# Substitutions in a minibinder against a JAB domain protein

The target is a JAB domain-containing protein from Bacteroidota, and its sequence here may cover just one domain. The site centres on an exposed helical stretch, flanked by strands and loops, that offers both nonpolar and charged side chains. The binder is an 89-residue helical miniprotein.

Target sequence: MKLRNEEIGLFLEISDDLLRTIRESGLLHYPKEFGGILIGNYSTDKKIVNVIDTLLPTSYKSSKFSFERGSEGLKEQLETLFNGAPSLIYVGEWHTHPDAQPLPSGTDIMGLTGIAKHRDVNITSPILLIVGLTPASMELGFYVYFKDKIYRYETY

Starting binder: MKILDKILKELEKNGLGQEDLMELLVKLGKKYSKEDGGPDFEGMIKDSEKLEKDVKDILKEKGVSDKEAKKVFKLVLEWAKEEYKEENQ

Modelled complex:
């Protein structure tokens, strides 16, 4: 799957296999929210984010309306991925909205902004994937923080 | 009606819209975030005088009077309190 935001000239690429893994992981926790982090890399000019994998949390708090992941073991996993070949890094987060549209809440907007402000992962344009999830369907919303605004990627 | 919808309606009375609500939340997210990047609703509640100033400053750039911005601030504070309560339940 390939997406873009034409206004800011940014692109996102993600495999159908990864989207299937994300759907399956979300369904195991339905009707509670669930999620994880997104792993990938960027093109040389930083205009293309390649979302390659996800890391699922070992500790988290979730309900039908909220999800908060822990960070247990995450630093070590990210160091291993960064030192791999090819090198992979943190590029964003995902979580499900059971029985709801893939639209960010006010809390999601503030959370994505906070990640972009906190430079521990050394990225300024983190991705947020929201998965509107039912047992029968999956709707996707891909968002990016860029220059103090949040934009949506669209299929093209 | 959800508190965020009430905030949007108050912004609409001042000629603003959904893009302005988004910008308000982004700017508050920059000022009120936890160490892990999550929203700091407790911080918004504990220093409500600072929160009022921040909301007024953000909305002043959009032409909103201090009187009208205070109405938005009260709803933002109410929203932060509700989110903090849900976070601890």
């Amino acid at each position: 799957m390939k997406l873009r935001n034409e206004e800011i000239g940014l692109f996102l690429e993600i495999s159908d296999d990864l989207l299937r893994t994300i759907r399956e992981s979300g369904l195991l926790h339905y009707p509670k929210e669930f999620g994880g982090i997104l792993i990938g890399n960027y093109s040389t000019d930083k205009k293309i984010v390649n979302v390659i994998d996800t890391l699922l949390p070992t500790s988290y708090k979730s309900s039908k309306f909220s999800f908060e992941r822990g960070s247990e073991g995450l630093k070590e996993q990210l160091e291993t991925l960064f030192n791999g070949a090819p090198s992979l890094i943190y590029v964003g987060e995902w979580h499900t909205h059971p029985d709801a549209q893939p639209l960010p809440s006010g809390t999601d907007i503030m959370g994505l902004t906070g990640i972009a402000k906190h430079r521990d992962v050394n990225i300024t344009s983190p991705i947020l994937l929201i998965v509107g999830l039912t047992p029968a369907s999956m709707e996707l919303g891909f968002y990016v923080y860029f220059k103090d605004k949040i934009y949506r990627y669209e299929t093209y | 009606m959800k508190i965020l919808d009430k905030i949007l309606k108050e912004l609409e009375k001042n000629g603003l819209g959904q893009e302005d609500l988004m910008e308000l939340l982004v700017k508050l997210g920059k000022k009120y975030s936890k160490e892990d990047g999550g929203p700091d609703f407790e911080g918004m509640i504990k220093d409500s005088e600072k929160l009022e100033k921040d909301v007024k400053d953000i909305l002043k750039e959009k032409g909103v009077s201090d009187k009208e911005a205070k109405k938005v601030f009260k709803l933002v504070l109410e929203w932060a309190k509700e989110e903090y309560k849900e976070e601890n339940q």

All structures and effects on binding are a prediction model's presumably sensible guesses, and none is measured. Each mutant carries one substitution in the binder and is compared with the baseline, the best design so far.

## Trp79Val

Trp79, in the binder's fifth helix, rests against the target's Gly106 and Met110. Can a small, branched valine do the same job?

The modelled interaction gets much weaker, and the mutant has no reliable placement on the target. Valine is probably too short to cover the surface that the broad indole ring spans.

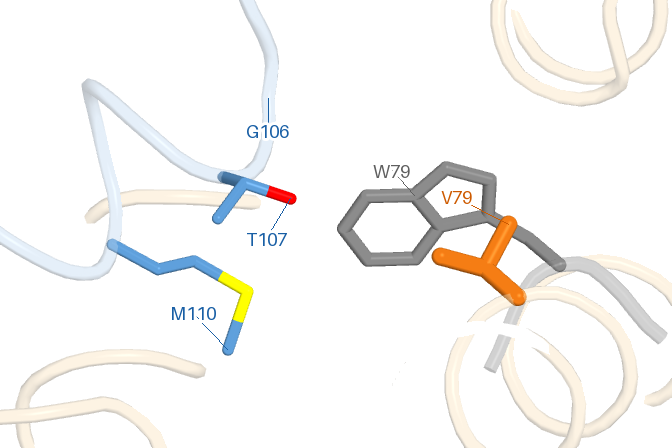
Trp79Val near the target's Gly106, Thr107 and Met110, with the old side chain gray, the new one orange and target residues blue. These views use one predicted model apiece and draw its polar contacts as dashes; only those that persist from model to model count as bonds in the text.

## Gly29Leu

Gly29, in the binder's second helix, only grazes the target's Met110, Thr113 and Gly114. What happens when it becomes leucine?

The predicted interaction is far weaker, with no convincing bound arrangement. The two helices likely approach so closely here that leucine has nowhere to go.

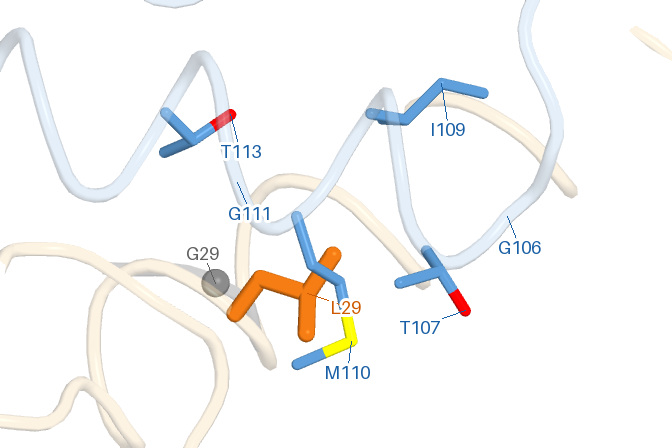
Gly29Leu laid onto the earlier design's pose, with the target's Gly106, Thr107, Ile109, Met110, Gly111 and Thr113.

## Val26Ser

The binder's Val26 lies against Asp148 and Ile150 of the target. How does a small, polar serine fare there?

It weakens the modelled interaction. Serine hydrogen-bonds to the target's Thr113, with a backbone bond also involved, but gives up valine's packing. The new bonds apparently do not repay the lost nonpolar contact.

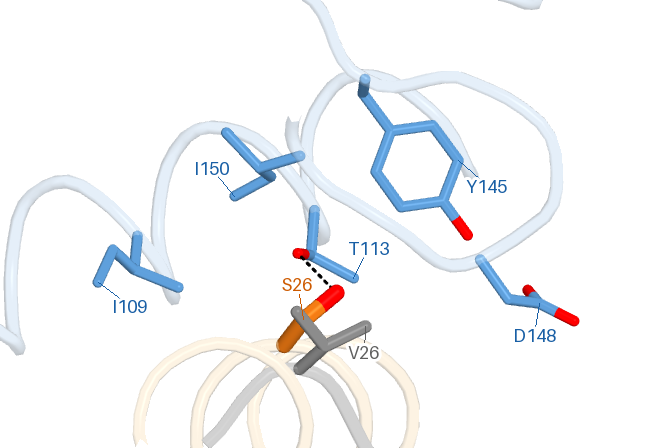
Val26Ser with the target's Ile109, Thr113, Tyr145, Asp148 and Ile150.

## Lys30Glu

The binder's Lys30 touches the target's Thr113, makes a backbone hydrogen bond with Lys117 and forms a salt bridge with Asp148. What does reversing its charge do?

The modelled interaction gets stronger, and this mutant becomes the baseline. Glu30 sits against Thr113 and Lys117 and hydrogen-bonds to the target's Tyr145. It also brings like charge near Asp148, which the binder's Val26 stops touching. An acid may suit the neighbouring positive Lys117 well enough to outweigh these costs.

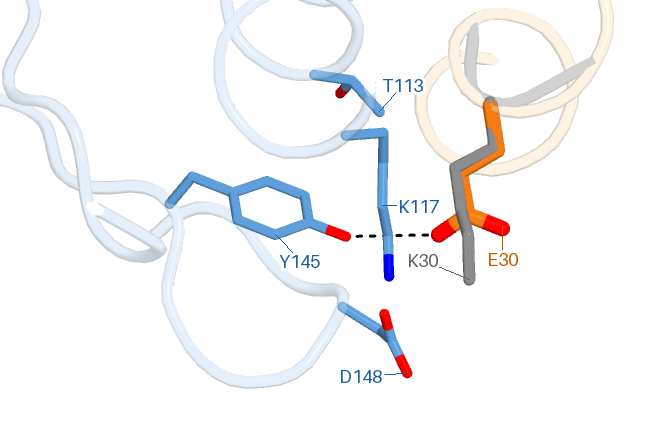
Lys30Glu with the target's Thr113, Lys117, Tyr145 and Asp148.

## Leu25Ile

Leu25, in the binder's second helix, meets the target's Ile109. Does its isomer isoleucine behave any differently?

The modelled interaction weakens sharply. Ile25 still meets Ile109 and adds the target's Gly106, while the binder's Phe41 reaches Met110, so the contacts do not explain the drop. Branching next to the backbone may fit this helix less well.

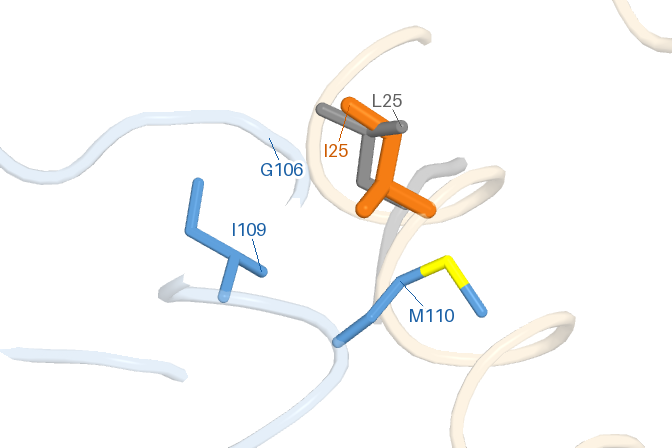
Leu25Ile with the target's Gly106, Ile109 and Met110.

## Glu23His

The binder's Glu23 forms a salt bridge with the target's Lys149. What follows from putting histidine in its place?

The modelled interaction hardly changes, and the baseline stays. His23 finds no lasting partner, and elsewhere the binder's Asp36 is no longer near the like-charged Glu68 of the target. The salt bridge may be worth little, as is common where water competes for the charges.

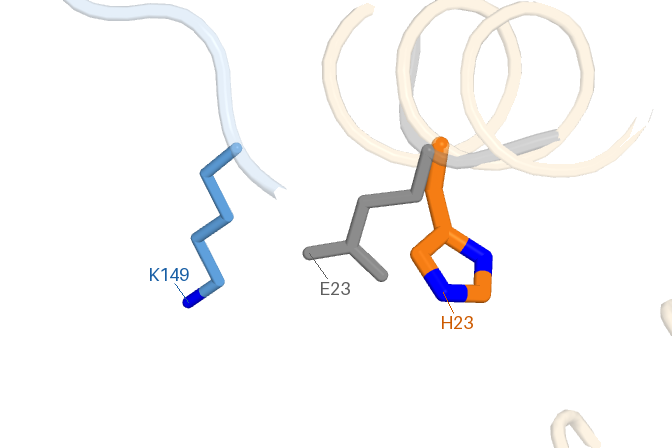
Glu23His with the target's Lys149.

## Pro39Lys

Pro39, in a binder loop, nestles against the target's Thr107, Met110 and Gly111. How does a long, positively charged lysine compare?

The predicted interaction becomes much weaker, and no trustworthy complex emerges. Proline probably both stiffens the loop and supplies a compact nonpolar surface, and flexible lysine does neither well.

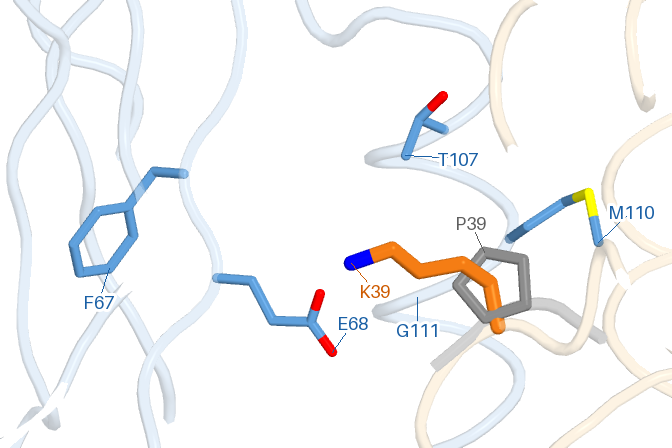
Pro39Lys with the target's Phe67, Glu68, Thr107, Met110 and Gly111.

## Trp79Phe

The baseline retains Trp79 over the target's Gly106 and Met110. Is the smaller aromatic ring of phenylalanine enough?

This mutant has a weaker modelled interaction. Phe79 keeps Gly106 but loses Met110, which the binder's Phe41 and Met44 now touch. The shorter reach seems costly even when neighbours fill in.

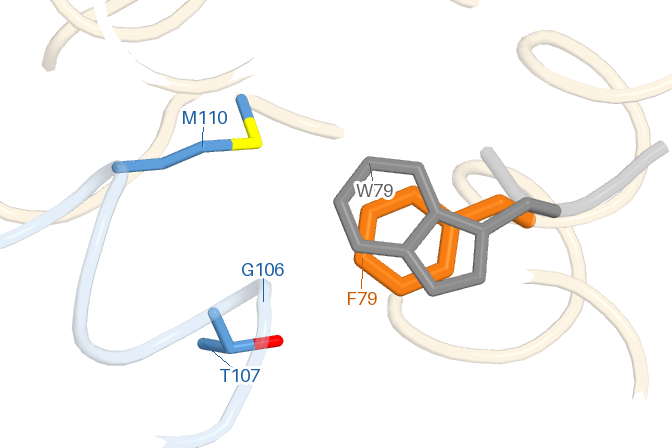
Trp79Phe with the target's Gly106, Thr107 and Met110.

## Gly29Tyr

The binder's Gly29 makes only glancing contact with the target's Met110, Thr113 and Gly114. What does a flat tyrosine ring do here?

The modelled interaction gets far weaker, again without a dependable placement. As with leucine, crowding is the likely cause: glycine's light contact seems to reflect a tight fit with little room to fill.

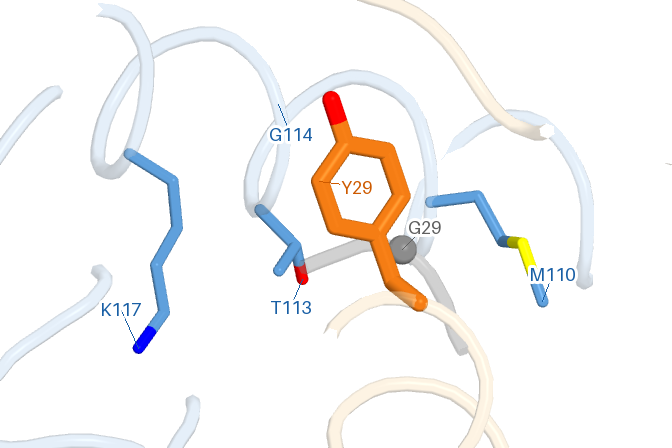
Gly29Tyr with the target's Met110, Thr113, Gly114 and Lys117.

## Gly37Thr

Gly37, in the binder's loop, brushes the target's Met110, Gly111, Gly114 and Ile115. How does this glycine respond to becoming threonine?

The predicted interaction stays about level, so the baseline keeps glycine. Thr37 just skims the target's Glu68, and the binder's Asp36 is no longer close to that acid. The loop can presumably shift to make room in a way that the helix around Gly29 cannot.

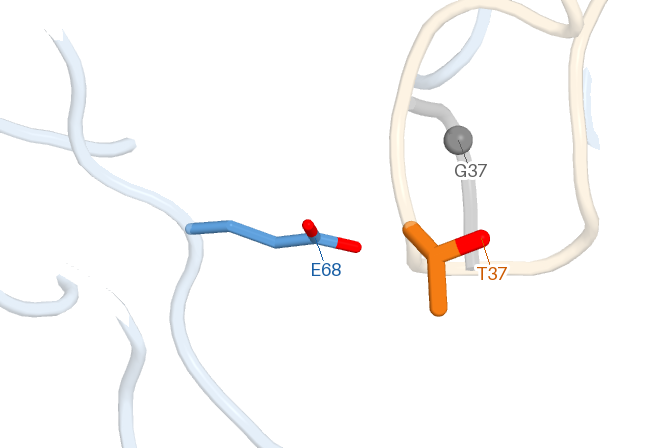
Gly37Thr with the target's Glu68, showing the old binder laid onto the new pose.

## Met22Gln

Met22, in the binder's second helix, leans on the target's Ile109. What is the effect of glutamine, similar in length but polar?

The substitution strengthens the modelled interaction and joins Lys30Glu in the baseline. Gln22 only lightly touches the target's Ile109, Lys149 and Ile150, which does not account for the gain. Perhaps an amide is more comfortable at a partly exposed edge.

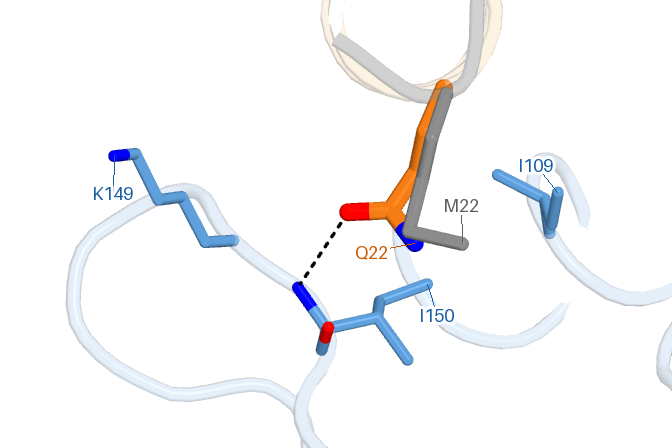
Met22Gln with the target's Ile109, Lys149 and Ile150.

## Trp79Tyr

The binder's Trp79 still covers the target's Gly106 and Met110. What comes of tyrosine, a single ring with a hydroxyl tip?

The modelled interaction is about as strong as before, and tryptophan stays. Tyr79 keeps both contacts and hydrogen-bonds to the backbone and side chain of the target's Thr107, while the binder's Leu25 and Phe41 also reach Met110. The hydroxyl's extra reach and bonding may supply what phenylalanine lacks.

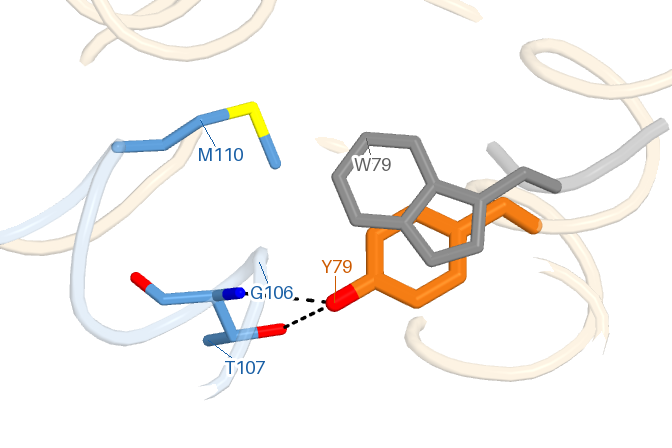
Trp79Tyr with the target's Gly106, Thr107 and Met110.

## Trp79Gln

Glutamine can form hydrogen bonds but has no ring. Can it stand in for the binder's Trp79 against the target's Gly106 and Met110?

The modelled interaction gets weaker. Gln79 holds no stable contact, although the binder's Leu4 now touches Gly106, and Leu25 touches Gly106 and Met110. Together, the mutants at this position suggest that it needs a broad, long-reaching aromatic side chain.

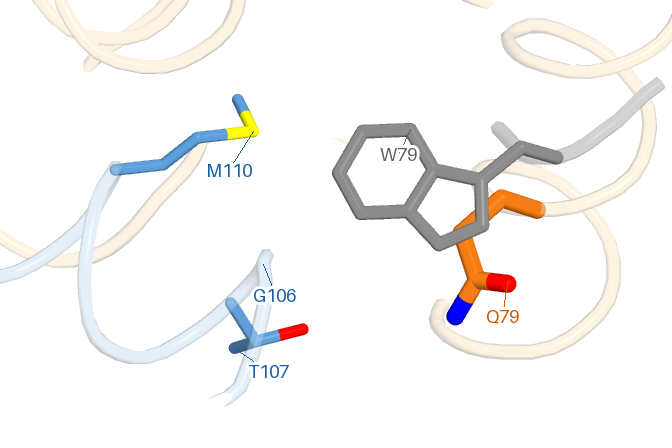
Trp79Gln with the target's Gly106, Thr107 and Met110.

## Glu30Asp

In the current baseline, the binder's Glu30 lies along the target's Lys117 and near the like-charged Asp148. Does shortening it to aspartate matter?

There is little change in the modelled interaction, and glutamate is retained. Asp30 keeps the Lys117 contact and is no longer close to Asp148. Both acids serve, suggesting that charge matters more here than length.

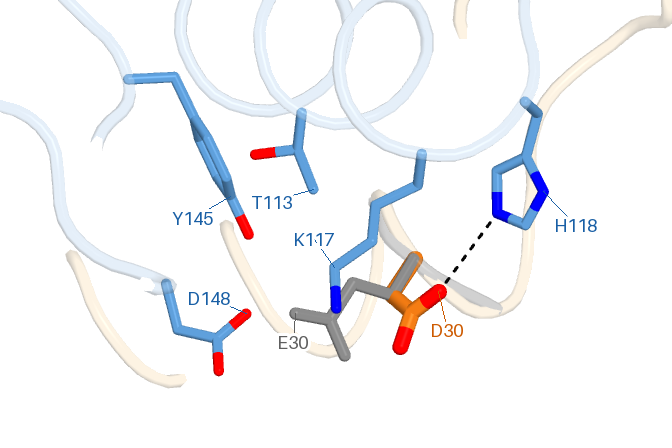
Glu30Asp with the target's Thr113, Lys117, His118, Tyr145 and Asp148.

## Gly38Asp

Gly38, in the binder's loop, has no persistent contact with the target. What does a negatively charged aspartate do there?

The modelled interaction grows stronger, and the substitution enters the baseline. The contacts offer no explanation: Asp38 sits near the target's like-charged Glu68, the binder's Lys34 loses a salt bridge to that residue, and Pro39 leaves the target's Thr107. Replacing a flexible glycine might steady the loop, but that is speculation.

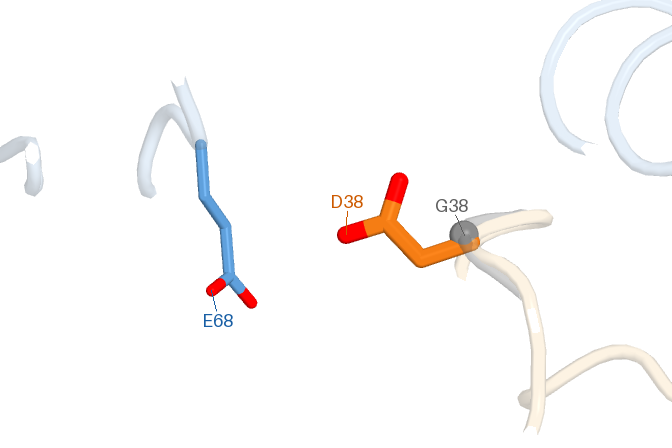
Gly38Asp with the target's Glu68.

## Glu35Phe

The binder's Glu35, in the same loop, makes a backbone hydrogen bond with the target's His118. What happens when it becomes phenylalanine?

The predicted interaction is essentially unchanged, and the baseline stands. Phe35 makes the same bond, which probably depends little on the side chain.

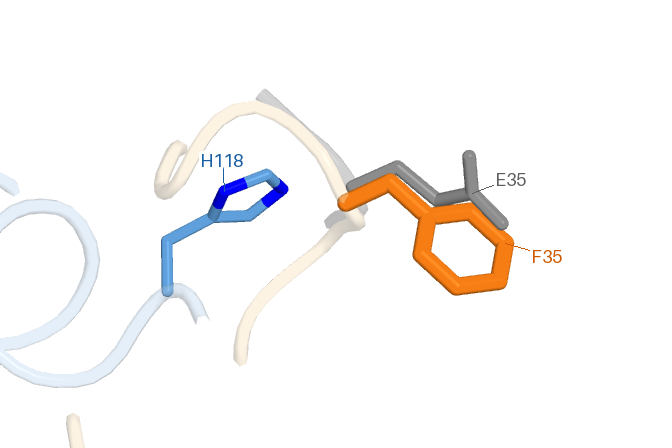
Glu35Phe with the target's His118.

## The resulting design

The best design combines Met22Gln, Lys30Glu and Gly38Asp. Its modelled interaction is much stronger than the starting binder's, and its interface is predicted with confidence.

Final binder: MKILDKILKELEKNGLGQEDLQELLVKLGEKYSKEDGDPDFEGMIKDSEKLEKDVKDILKEKGVSDKEAKKVFKLVLEWAKEEYKEENQ

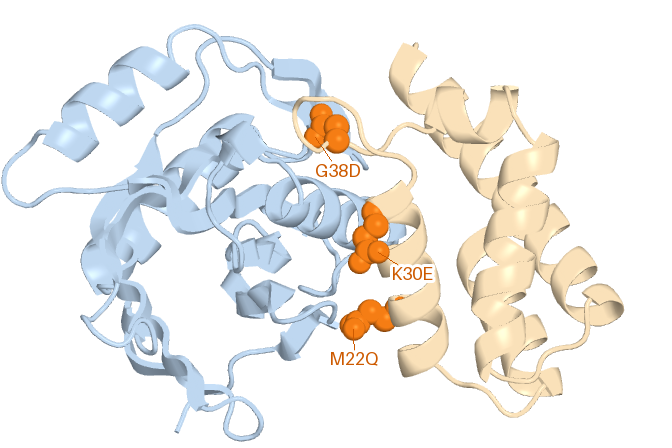
The whole final complex, with the target pale blue, the binder pale orange and side chains that differ from the start as orange spheres.

## What this target wants from a binder

The predictions favor close, well-shaped packing along the target's helix from Gly106 to Gly114. On the binder, that means tryptophan or tyrosine at 79 over Gly106 and Met110, proline at 39 against Met110 and Gly111, leucine at 25 against Ile109, and glycine at 29. Nonpolar Val26 covers the target's Ile150. The binder's Phe41 and Glu83 engage the target's Thr107, though neither is tested by substitution.

Around this core, the predictions favor an acid at binder position 30 beside the target's Lys117, and glutamine at 22, which in the final complex rests on Ile109 and Ile150. They also favor aspartate at 38, despite the target's nearby Glu68. Binder positions 23, 35 and 37 each tolerate the one substitution tried.

The changes to avoid are bulk at 29, a shorter or non-aromatic side chain at 79, lysine at 39, serine at 26 and even isoleucine at 25. In these models, preserving the fit of the core matters more than keeping the salt bridges around it.